Designing a minibinder for an AlpA family transcriptional regulator

Our target is an AlpA family transcriptional regulator from Lentibacter algarum, or possibly one domain of it.

Its sequence is: MSKITYIALDKVLNRVDGSKSTIYAKMGEGLFPSSIKIGDRRVVWIEHEIDAMTRAYLSCPSQEELKAIVKTLETKRLEVEVSDVR

We start from this 80-residue minibinder: DEERIRILQEAASTVIEILLSLMEIQVRLSRALRRLRSGEGYDEDAAEIVEGMLIRVREMRAEAFAIWEFLDDEIERLQQ

In silico complex, binder last:
């Protein structure tokens, strides 16, 4: 709950069984969680967000369901970041 | 009202967790139904019971999504 694990693209692709181009296209459509830049060149995803997507995919979700999940996950990032900062 | 928005966003997050759980339950019931309608595990009486459960779970999934939409609409209204 309080610990956030970050994973790189190769681990994302292993979990969702997709291609880089497919993941980036879905991100642009709001159908996949946005990556986070760390420093100049490092791009990561939040592990629990990717796991939520894999849980959803097995149930043949609608685009609207996926957008709702993604929007809520991304909103929660901002809420957690504010709450944990002192 | 920023506090009201936070409360609604927490509710929306909880509803999404419920939606994800219902999705998982649906997958598990679908797999059980498939086994009950094939091979040596065939049991049509049990399959009819599981199919009824699937219908109910799909209804709850649609209801959870509708609740999320209501919350999202209200959050957006308050943010204007």
């Amino acid at each position: 709950m309080s610990k956030i694990t970050y994973i790189a693209l190769d681990k994302v692709l292993n979990r969702v069984d997709g291609s880089k181009s497919t993941i980036y296209a879905k991100m642009g459509e709001g159908l996949f969680p946005s990556s986070i830049k760390i420093g100049d060149r490092r791009v990561v995803w939040i592990e629990h967000e990717i796991d939520a997507m894999t849980r959803a995919y097995l149930s043949c979700p609608s685009q609207e369901e996926l957008k709702a999940i993604v929007k809520t996950l991304e909103t929660k990032r901002l809420e957690v970041e504010v709450s944990d900062v002192r | 009202d920023e506090e009201r928005i936070r409360i609604l966003q927490e509710a929306a997050s909880t509803v999404i967790e419920i939606l994800l759980s219902l999705m998982e339950i649906q997958v598990r019931l679908s797999r059980a139904l498939r086994r009950l309608r094939s091979g040596e595990g065939y049991d049509e009486d049990a399959a009819e019971i599981v199919e009824g459960m699937l219908i109910r779970v799909r209804e709850m999934r649609a209801e959870a999504f509708a609740i999320w939409e209501f919350l999202d609409d209200e959050i957006e209204r308050l943010q204007q």

The site consists of two helical stretches of the target, Ala52 to Ser59 and Glu64 to Glu79, and the loop between them. There the target's nonpolar Ala56, Leu58, Ala68 and Ile69 lie among polar and charged residues such as Arg55, Glu65, Lys71 and Thr72. The binder meets this surface with two helices. All structures here are computer models, and every effect on binding is predicted from them rather than measured. Each step mutates the best binder so far, the parent, and is compared with it.

Does Ala12Asn + Asp72Glu reduce the binder's affinity for the target? No, predicted affinity seems steady. Position 12, on the binder's first helix, only grazes target Thr72 as either alanine or asparagine. On the second helix, Glu72 is longer than aspartate but has the same charge, and it keeps both the packing and the salt bridge with target Lys71. The parent stays.

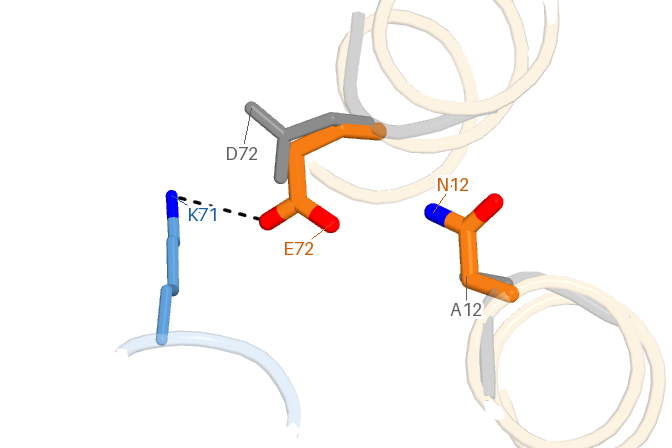
Asp72Glu and Ala12Asn are shown with target Lys71, with old side chains in gray, new ones in orange and target residues in blue. Each close-up shows one of several predicted models, with close polar atoms joined by dashes; the text follows the consensus of the predictions, so the two can differ.

How is binding affected by Ile16Glu + Asp72Thr? Very negatively, the prediction says. In the parent, Ile16 on the first helix rests against target Ala68, Ile69 and Thr72, while Asp72 pairs with target Lys71. The variant has no reliable bound arrangement, so we must infer the cause. A charge on that largely nonpolar patch is probably costly, and threonine cannot make a salt bridge. We keep neither mutation.

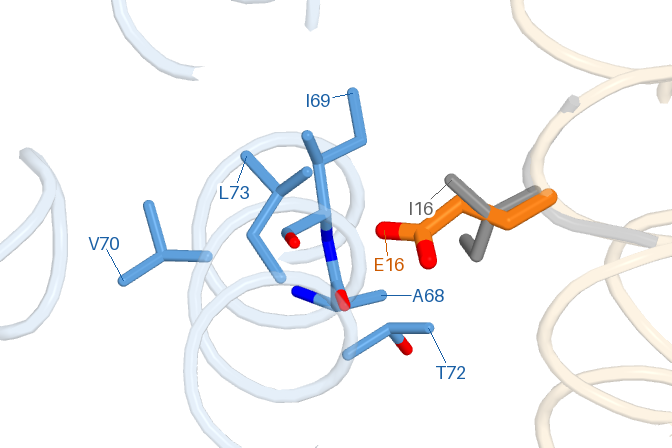
Ile16Glu is laid onto the parent's pose beside target Ala68, Ile69, Val70, Thr72 and Leu73.

What verdict describes the predicted binding consequence of Glu24Ser + Arg61Gln? Decline. The binder's Arg61, on the second helix, hydrogen bonds to target Ser59, including its backbone, and forms a salt bridge with target Glu65. The shorter, neutral glutamine holds no lasting contact, although binder Gln26 takes up packing and hydrogen bonding with target Ser59. Binder position 24 only brushes target Arg55 either way, so losing Arg61 is the likelier cause. The parent stays.

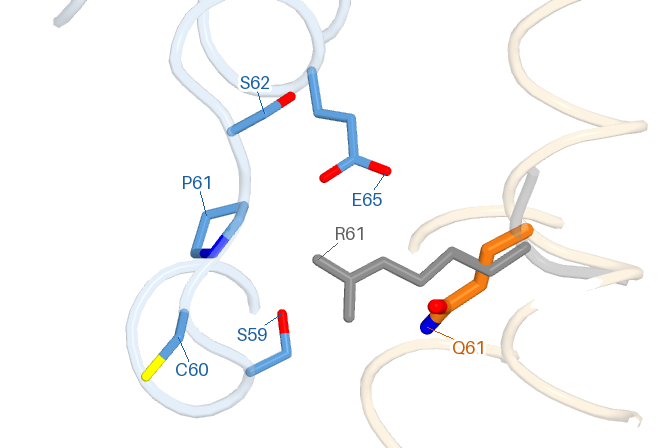
Arg61Gln is shown with target Ser59, Cys60, Pro61, Ser62 and Glu65.

Does Ile16Val + Glu17Phe leave the design binding better or worse than the parent? Far worse, by prediction. Valine, one carbon smaller, still reaches target Ile69 and Thr72 but lets go of Ala68. Binder Leu20 shifts from target Arg55 and Ala56 to Ile69, and binder Gln9 loses target Thr75. Binder position 17 has no stable contact before or after. Perhaps valine makes the first helix sit differently, though phenylalanine may contribute. Both are dropped.

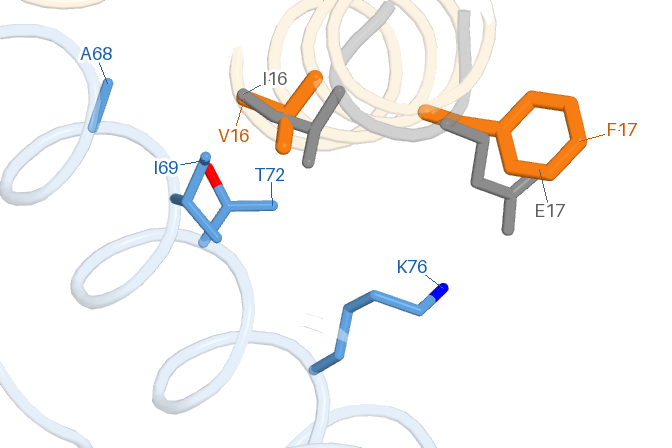
Ile16Val and Glu17Phe are shown with target Ala68, Ile69, Thr72 and Lys76.

Does Leu19Asn + Glu76Trp improve complementarity at the interface? No, modelled binding worsens sharply. Leu19 on the binder's first helix lies against target Ile69, whereas the polar asparagine merely skims target Glu65, and binder Met23 loses that isoleucine too. On the second helix, tryptophan gives up the salt bridge from Glu76 to target Lys71 and finds no replacement. Either loss could matter, and we keep the parent.

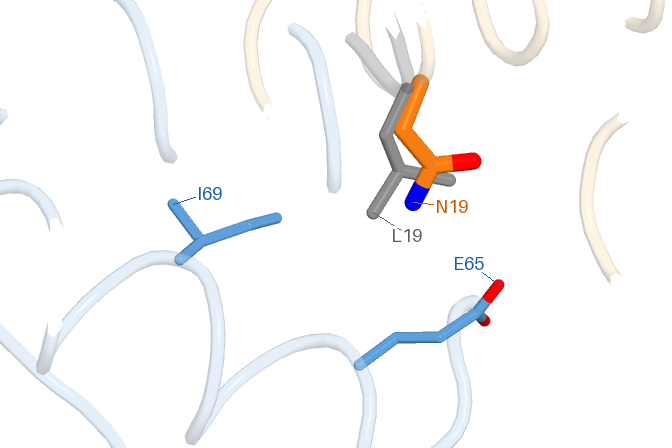
Leu19Asn is shown with target Glu65 and Ile69.

If we make Leu20Asp + Asp72Tyr, do we lose affinity? Yes, predicted affinity falls steeply. The parent's Leu20 sits against target Arg55 and Ala56, but the variant cannot be placed with confidence. You might expect aspartate to suit a nearby arginine, yet this position may need leucine's nonpolar bulk more. Tyrosine also removes a charge that paired with target Lys71, so we cannot separate the causes. Neither mutation is kept.

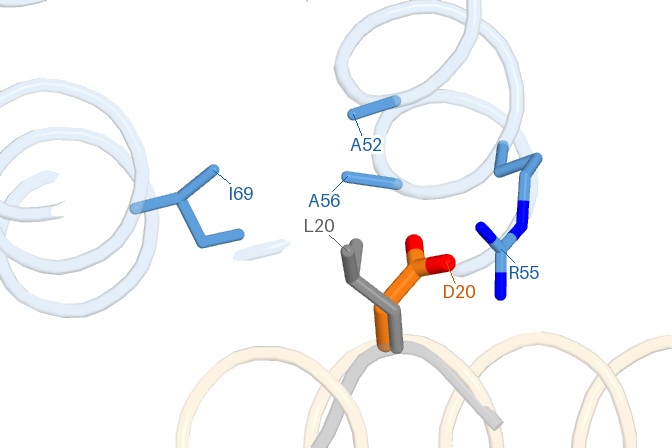
Leu20Asp is laid onto the parent's pose beside target Ala52, Arg55, Ala56 and Ile69.

Does Ser13Glu + Ser21Asp reduce affinity for the target? No, predicted affinity seems to increase. Both serines, on the binder's first helix, hardly reach the target. The longer Glu13 lies against target Thr72 and Lys76, despite the like charge of target Glu79 nearby, and Asp21 forms a salt bridge with target Arg55. Added reach and charge pairing plausibly help, though neither mutation is tested alone. This variant becomes the parent.

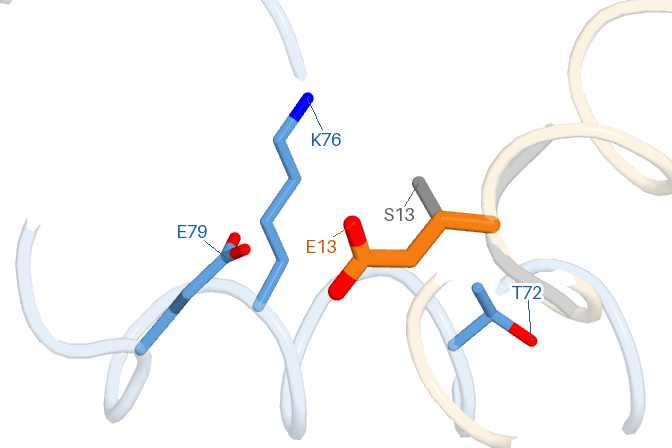
Ser13Glu is shown with target Thr72, Lys76 and Glu79.

How is binding affected by Ile16Ser + Met23Ser? Negatively, and by a wide computed margin. The parent's Met23 spans both target helices, touching Ala56, Ser59, Glu65 and Ile69, while its Ile16 covers target Ala68, Ile69 and Thr72. No trustworthy complex emerges for the variant. Two small polar serines presumably leave the nonpolar center of the interface unfilled, and the parent stays.

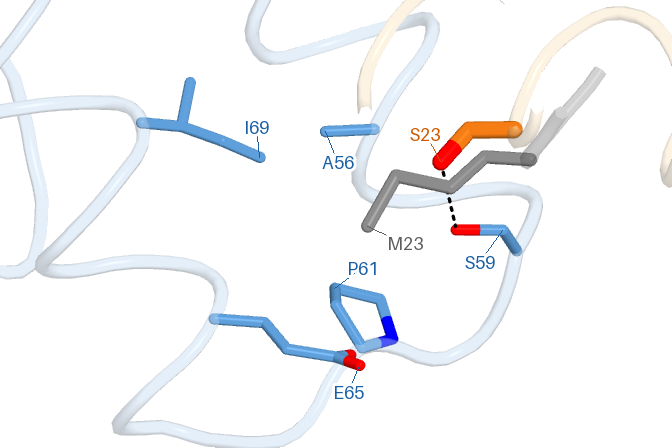
Met23Ser is shown with target Ala56, Ser59, Pro61, Glu65 and Ile69.

What is Glu17Thr + Arg61Glu predicted to do to binding? Decline, and a large one. In this parent, Glu17 forms a salt bridge with target Arg55, and Arg61 holds target Ser59 and Glu65. The variant's placement is uncertain, but threonine cannot keep the first pairing, and Glu61 would bring a negative charge toward target Glu65, probably turning attraction into repulsion. We drop both.

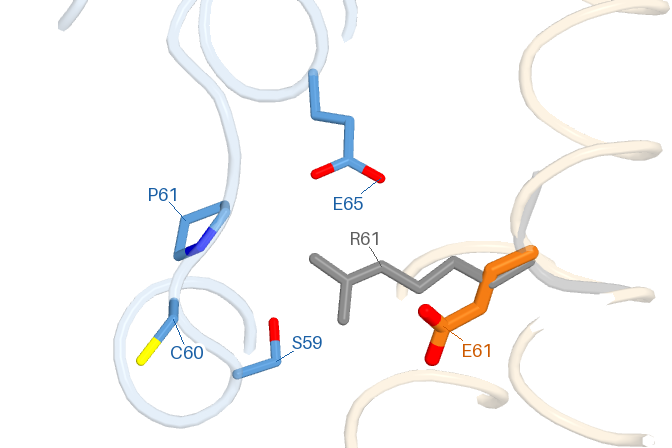
Arg61Glu is laid onto the parent's pose beside target Ser59, Cys60, Pro61 and Glu65.

Can you tell whether Arg31Met + Phe65Trp binds better or worse than the parent? Much worse, as modelled. The binder's Arg31 only grazes target Leu58, whereas its Phe65, on the second helix, lies across target Glu64, Glu65 and Ala68. The larger tryptophan ring may not fit there, but without a dependable structure for the variant, that remains a guess. The parent stays.

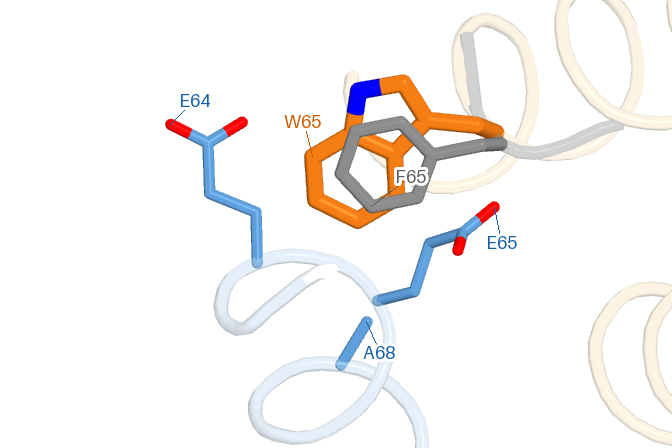
Phe65Trp is shown with target Glu64, Glu65 and Ala68.

Does Gln9His + Ala12Gly improve the fit to the target? No, predicted binding is essentially unchanged. Early in the binder's first helix, histidine leans on target Thr75 as glutamine does, and glycine, like alanine, scarcely meets target Thr72. This edge of the interface appears tolerant, and with no gain we keep the parent.

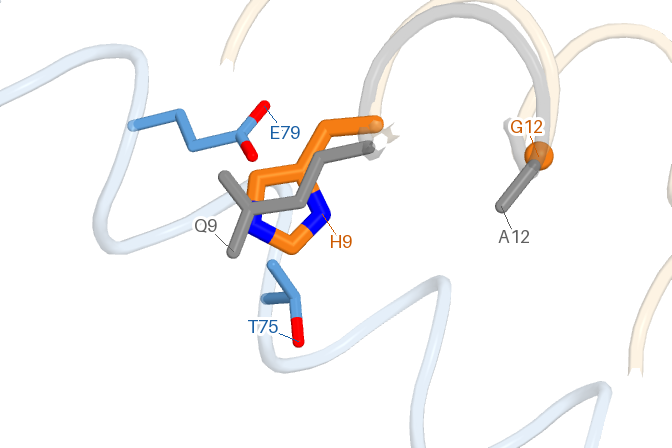
Gln9His and Ala12Gly are shown with target Thr75 and Glu79.

If we make Ala11Leu + Trp68Tyr, do we lose affinity? Yes, computed affinity falls. Trp68 on the binder's second helix covers target Ala68 and Lys71 and hydrogen bonds to target Thr72, while tyrosine retains only the alanine contact. Target Arg55 also trades binder Glu17 for Glu24 as a salt bridge partner and loses touch with binder Leu20. Since binder position 11 has no lasting contact either way, the smaller ring is the likelier cause. Both mutations are dropped.

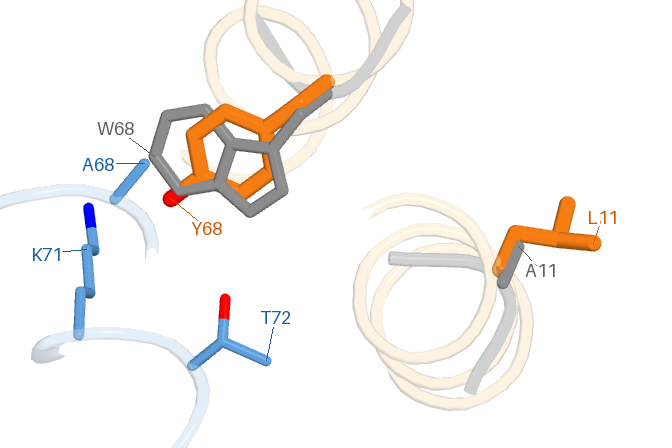
Trp68Tyr and Ala11Leu are shown with target Ala68, Lys71 and Thr72.

Does Arg6Asn + Glu13Tyr reduce the binder's affinity? No, modelled affinity seems to hold. Binder position 6 engages nothing steadily, before or after. Tyr13 keeps the packing against target Thr72 and Lys76 and removes the like charge near target Glu79. Binder Glu10 now pairs with target Lys76, and binder Glu24 replaces Glu17 in pairing with target Arg55. Binder position 13 thus seems not to require a charge. The parent stays, with its Glu13.

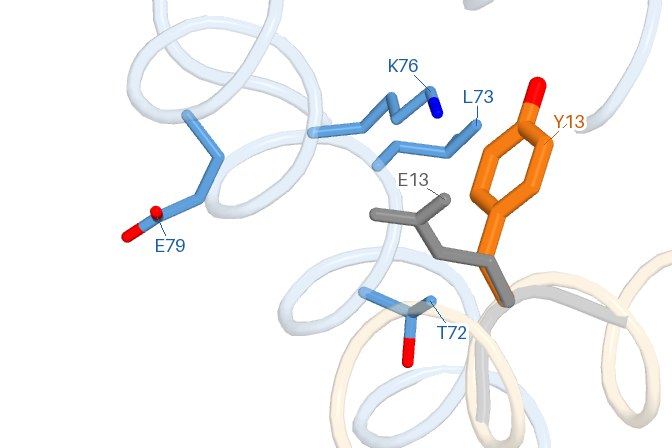
Glu13Tyr is shown with target Thr72, Leu73, Lys76 and Glu79.

How does binding respond to Ile16Glu + Arg61Glu? Very negatively in the prediction, with no convincing bound arrangement. One glutamate replaces the binder's nonpolar contact with target Ala68, Ile69 and Thr72, and the other reverses the charge facing target Glu65. Each has already appeared in a large predicted loss, which suggests that both are unsuitable without isolating either. We keep the parent.

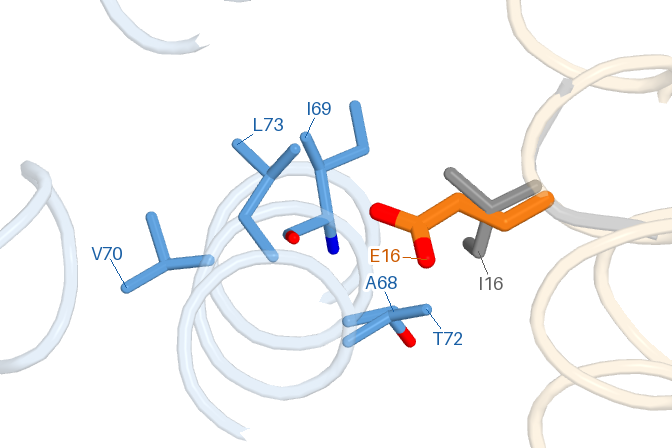
Ile16Glu is overlaid on the parent's pose with target Ala68, Ile69, Val70, Thr72 and Leu73.

Which verdict sums up the expected effect of Ile16His + Glu24Gln on binding? Decline, and it is steep. The parent's Glu24 only brushes target Arg55, so suspicion falls on binder position 16. Histidine's flat, polar ring is probably a poor substitute for isoleucine against target Ala68, Ile69 and Thr72, although the variant's position is too uncertain to show this. Neither mutation goes forward.

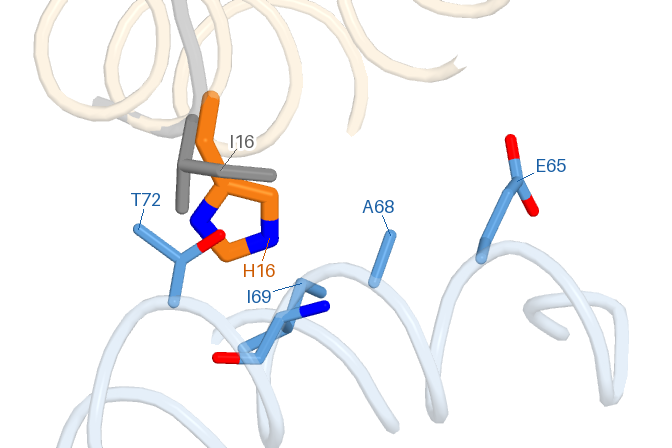
Ile16His is laid onto the parent's pose beside target Glu65, Ala68, Ile69 and Thr72.

Does Val27Ala + Ile67Thr leave binding better or worse than the parent's? Better, by prediction. Val27 on the binder's first helix presses on target Leu58 and Ser59. Alanine keeps the leucine contact and gains a backbone hydrogen bond to target Ser59, a bond that binder Met23 also gains. Binder Leu19 settles against target Ile69 and binder Glu24 pairs with target Arg55, though binder Arg61 gives up part of its hydrogen bonding to target Ser59. The smaller side chain may let the helix approach more closely. Binder position 67 has no stable target contact either way, but could act indirectly. Both mutations pass into the new parent.

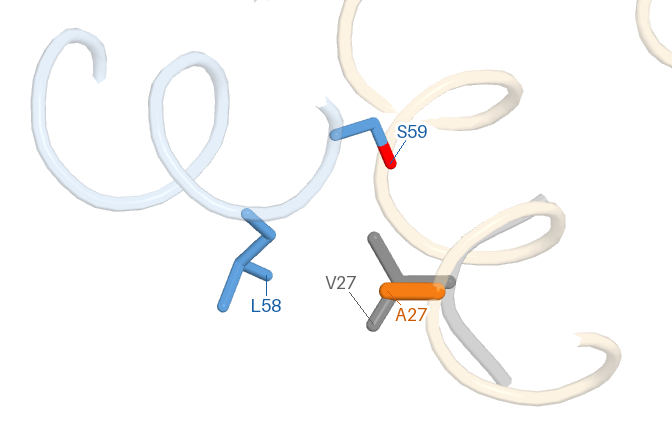
Val27Ala is shown with target Leu58 and Ser59.

Does Ala12Ile + Ile16Leu improve complementarity? No, predicted binding worsens. Binder position 12 still only grazes target Thr72. Leu16 keeps target Ile69 and Thr72 but exchanges Ala68 for Leu73. Binder Glu13, Leu19 and Met23 lose their packing on target Thr72, Ile69 and Ser59, respectively, although binder Arg61 regains its lost hydrogen bond. Leucine and isoleucine are the same size, so branching may matter here. The parent stays.

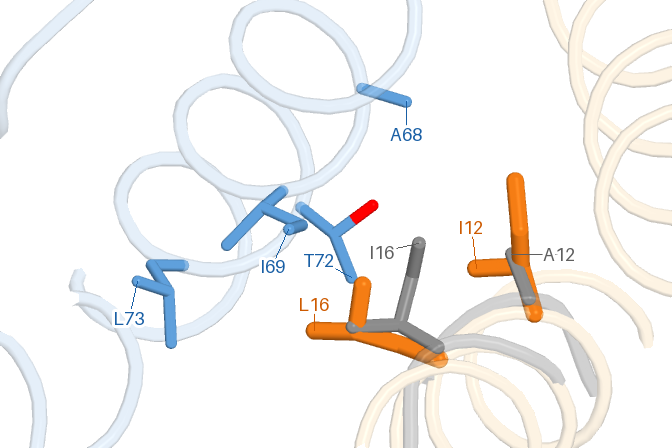
Ile16Leu and Ala12Ile are shown with target Ala68, Ile69, Thr72 and Leu73.

If we make Glu24Gln + Phe65Lys, do we lose affinity? Yes, predicted affinity falls a long way. Gln24 still touches target Leu58 but loses the salt bridge to target Arg55. Lys65 might seem a natural partner for target Glu64 and Glu65, yet it forms no salt bridge and keeps only the packing on Glu64, losing the ring's contacts with target Glu65 and Ala68. Binder Ala27 also loses its hydrogen bond to target Ser59, and contacts gained elsewhere apparently do not compensate. We keep neither mutation.

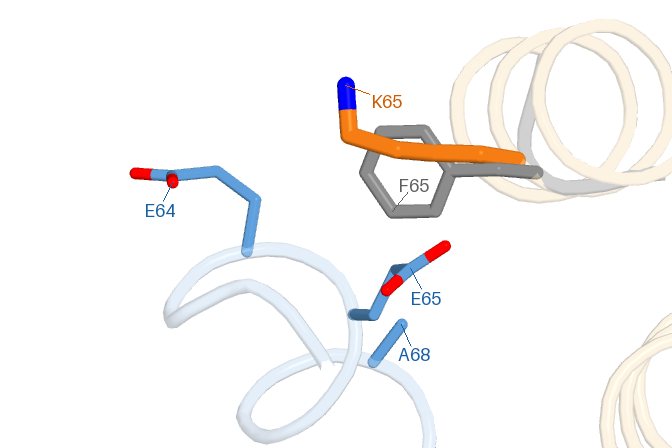
Phe65Lys is shown with target Glu64, Glu65 and Ala68.

The best design overall therefore carries Ser13Glu + Ser21Asp + Val27Ala + Ile67Thr. It is predicted to bind far better than the starting design, and its interface is modelled with confidence.

Its sequence is: DEERIRILQEAAETVIEILLDLMEIQARLSRALRRLRSGEGYDEDAAEIVEGMLIRVREMRAEAFATWEFLDDEIERLQQ

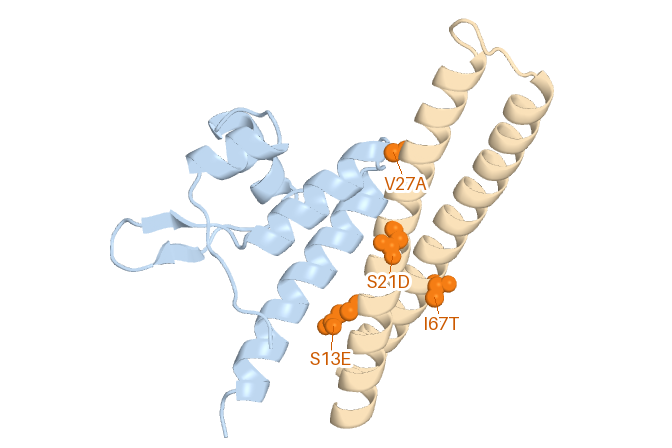
The whole final complex is shown with the target in pale blue, the binder in pale orange and the side chains that differ from the start as orange spheres.

So what does this target want from a binder? The predictions favor a nonpolar center on the binder's first helix, where Ile16, Leu19, Leu20 and Met23 gather around target Ile69. On the second helix, they favor aromatic Phe65 and Trp68 over target Ala68, with tryptophan also hydrogen bonding to target Thr72, and a positive Arg61 reaching target Ser59 and Glu65. Around this center, the favored design sets acidic Glu17, Asp21 and Glu24 against target Arg55, and its Asp72 and Glu76 against target Lys71. A side chain long enough to reach the target seems to suit binder position 13, and a small one position 27, while binder positions 9 and 12 allow some variety.

The predictions argue against replacing the binder's Ile16, even with a close relative, putting polar or charged residues in its nonpolar center, exchanging its Phe65 or Trp68, and neutralizing or reversing its Arg61. Because the mutations always come in pairs, each of these preferences is an inference from the modelled contacts and outcomes together.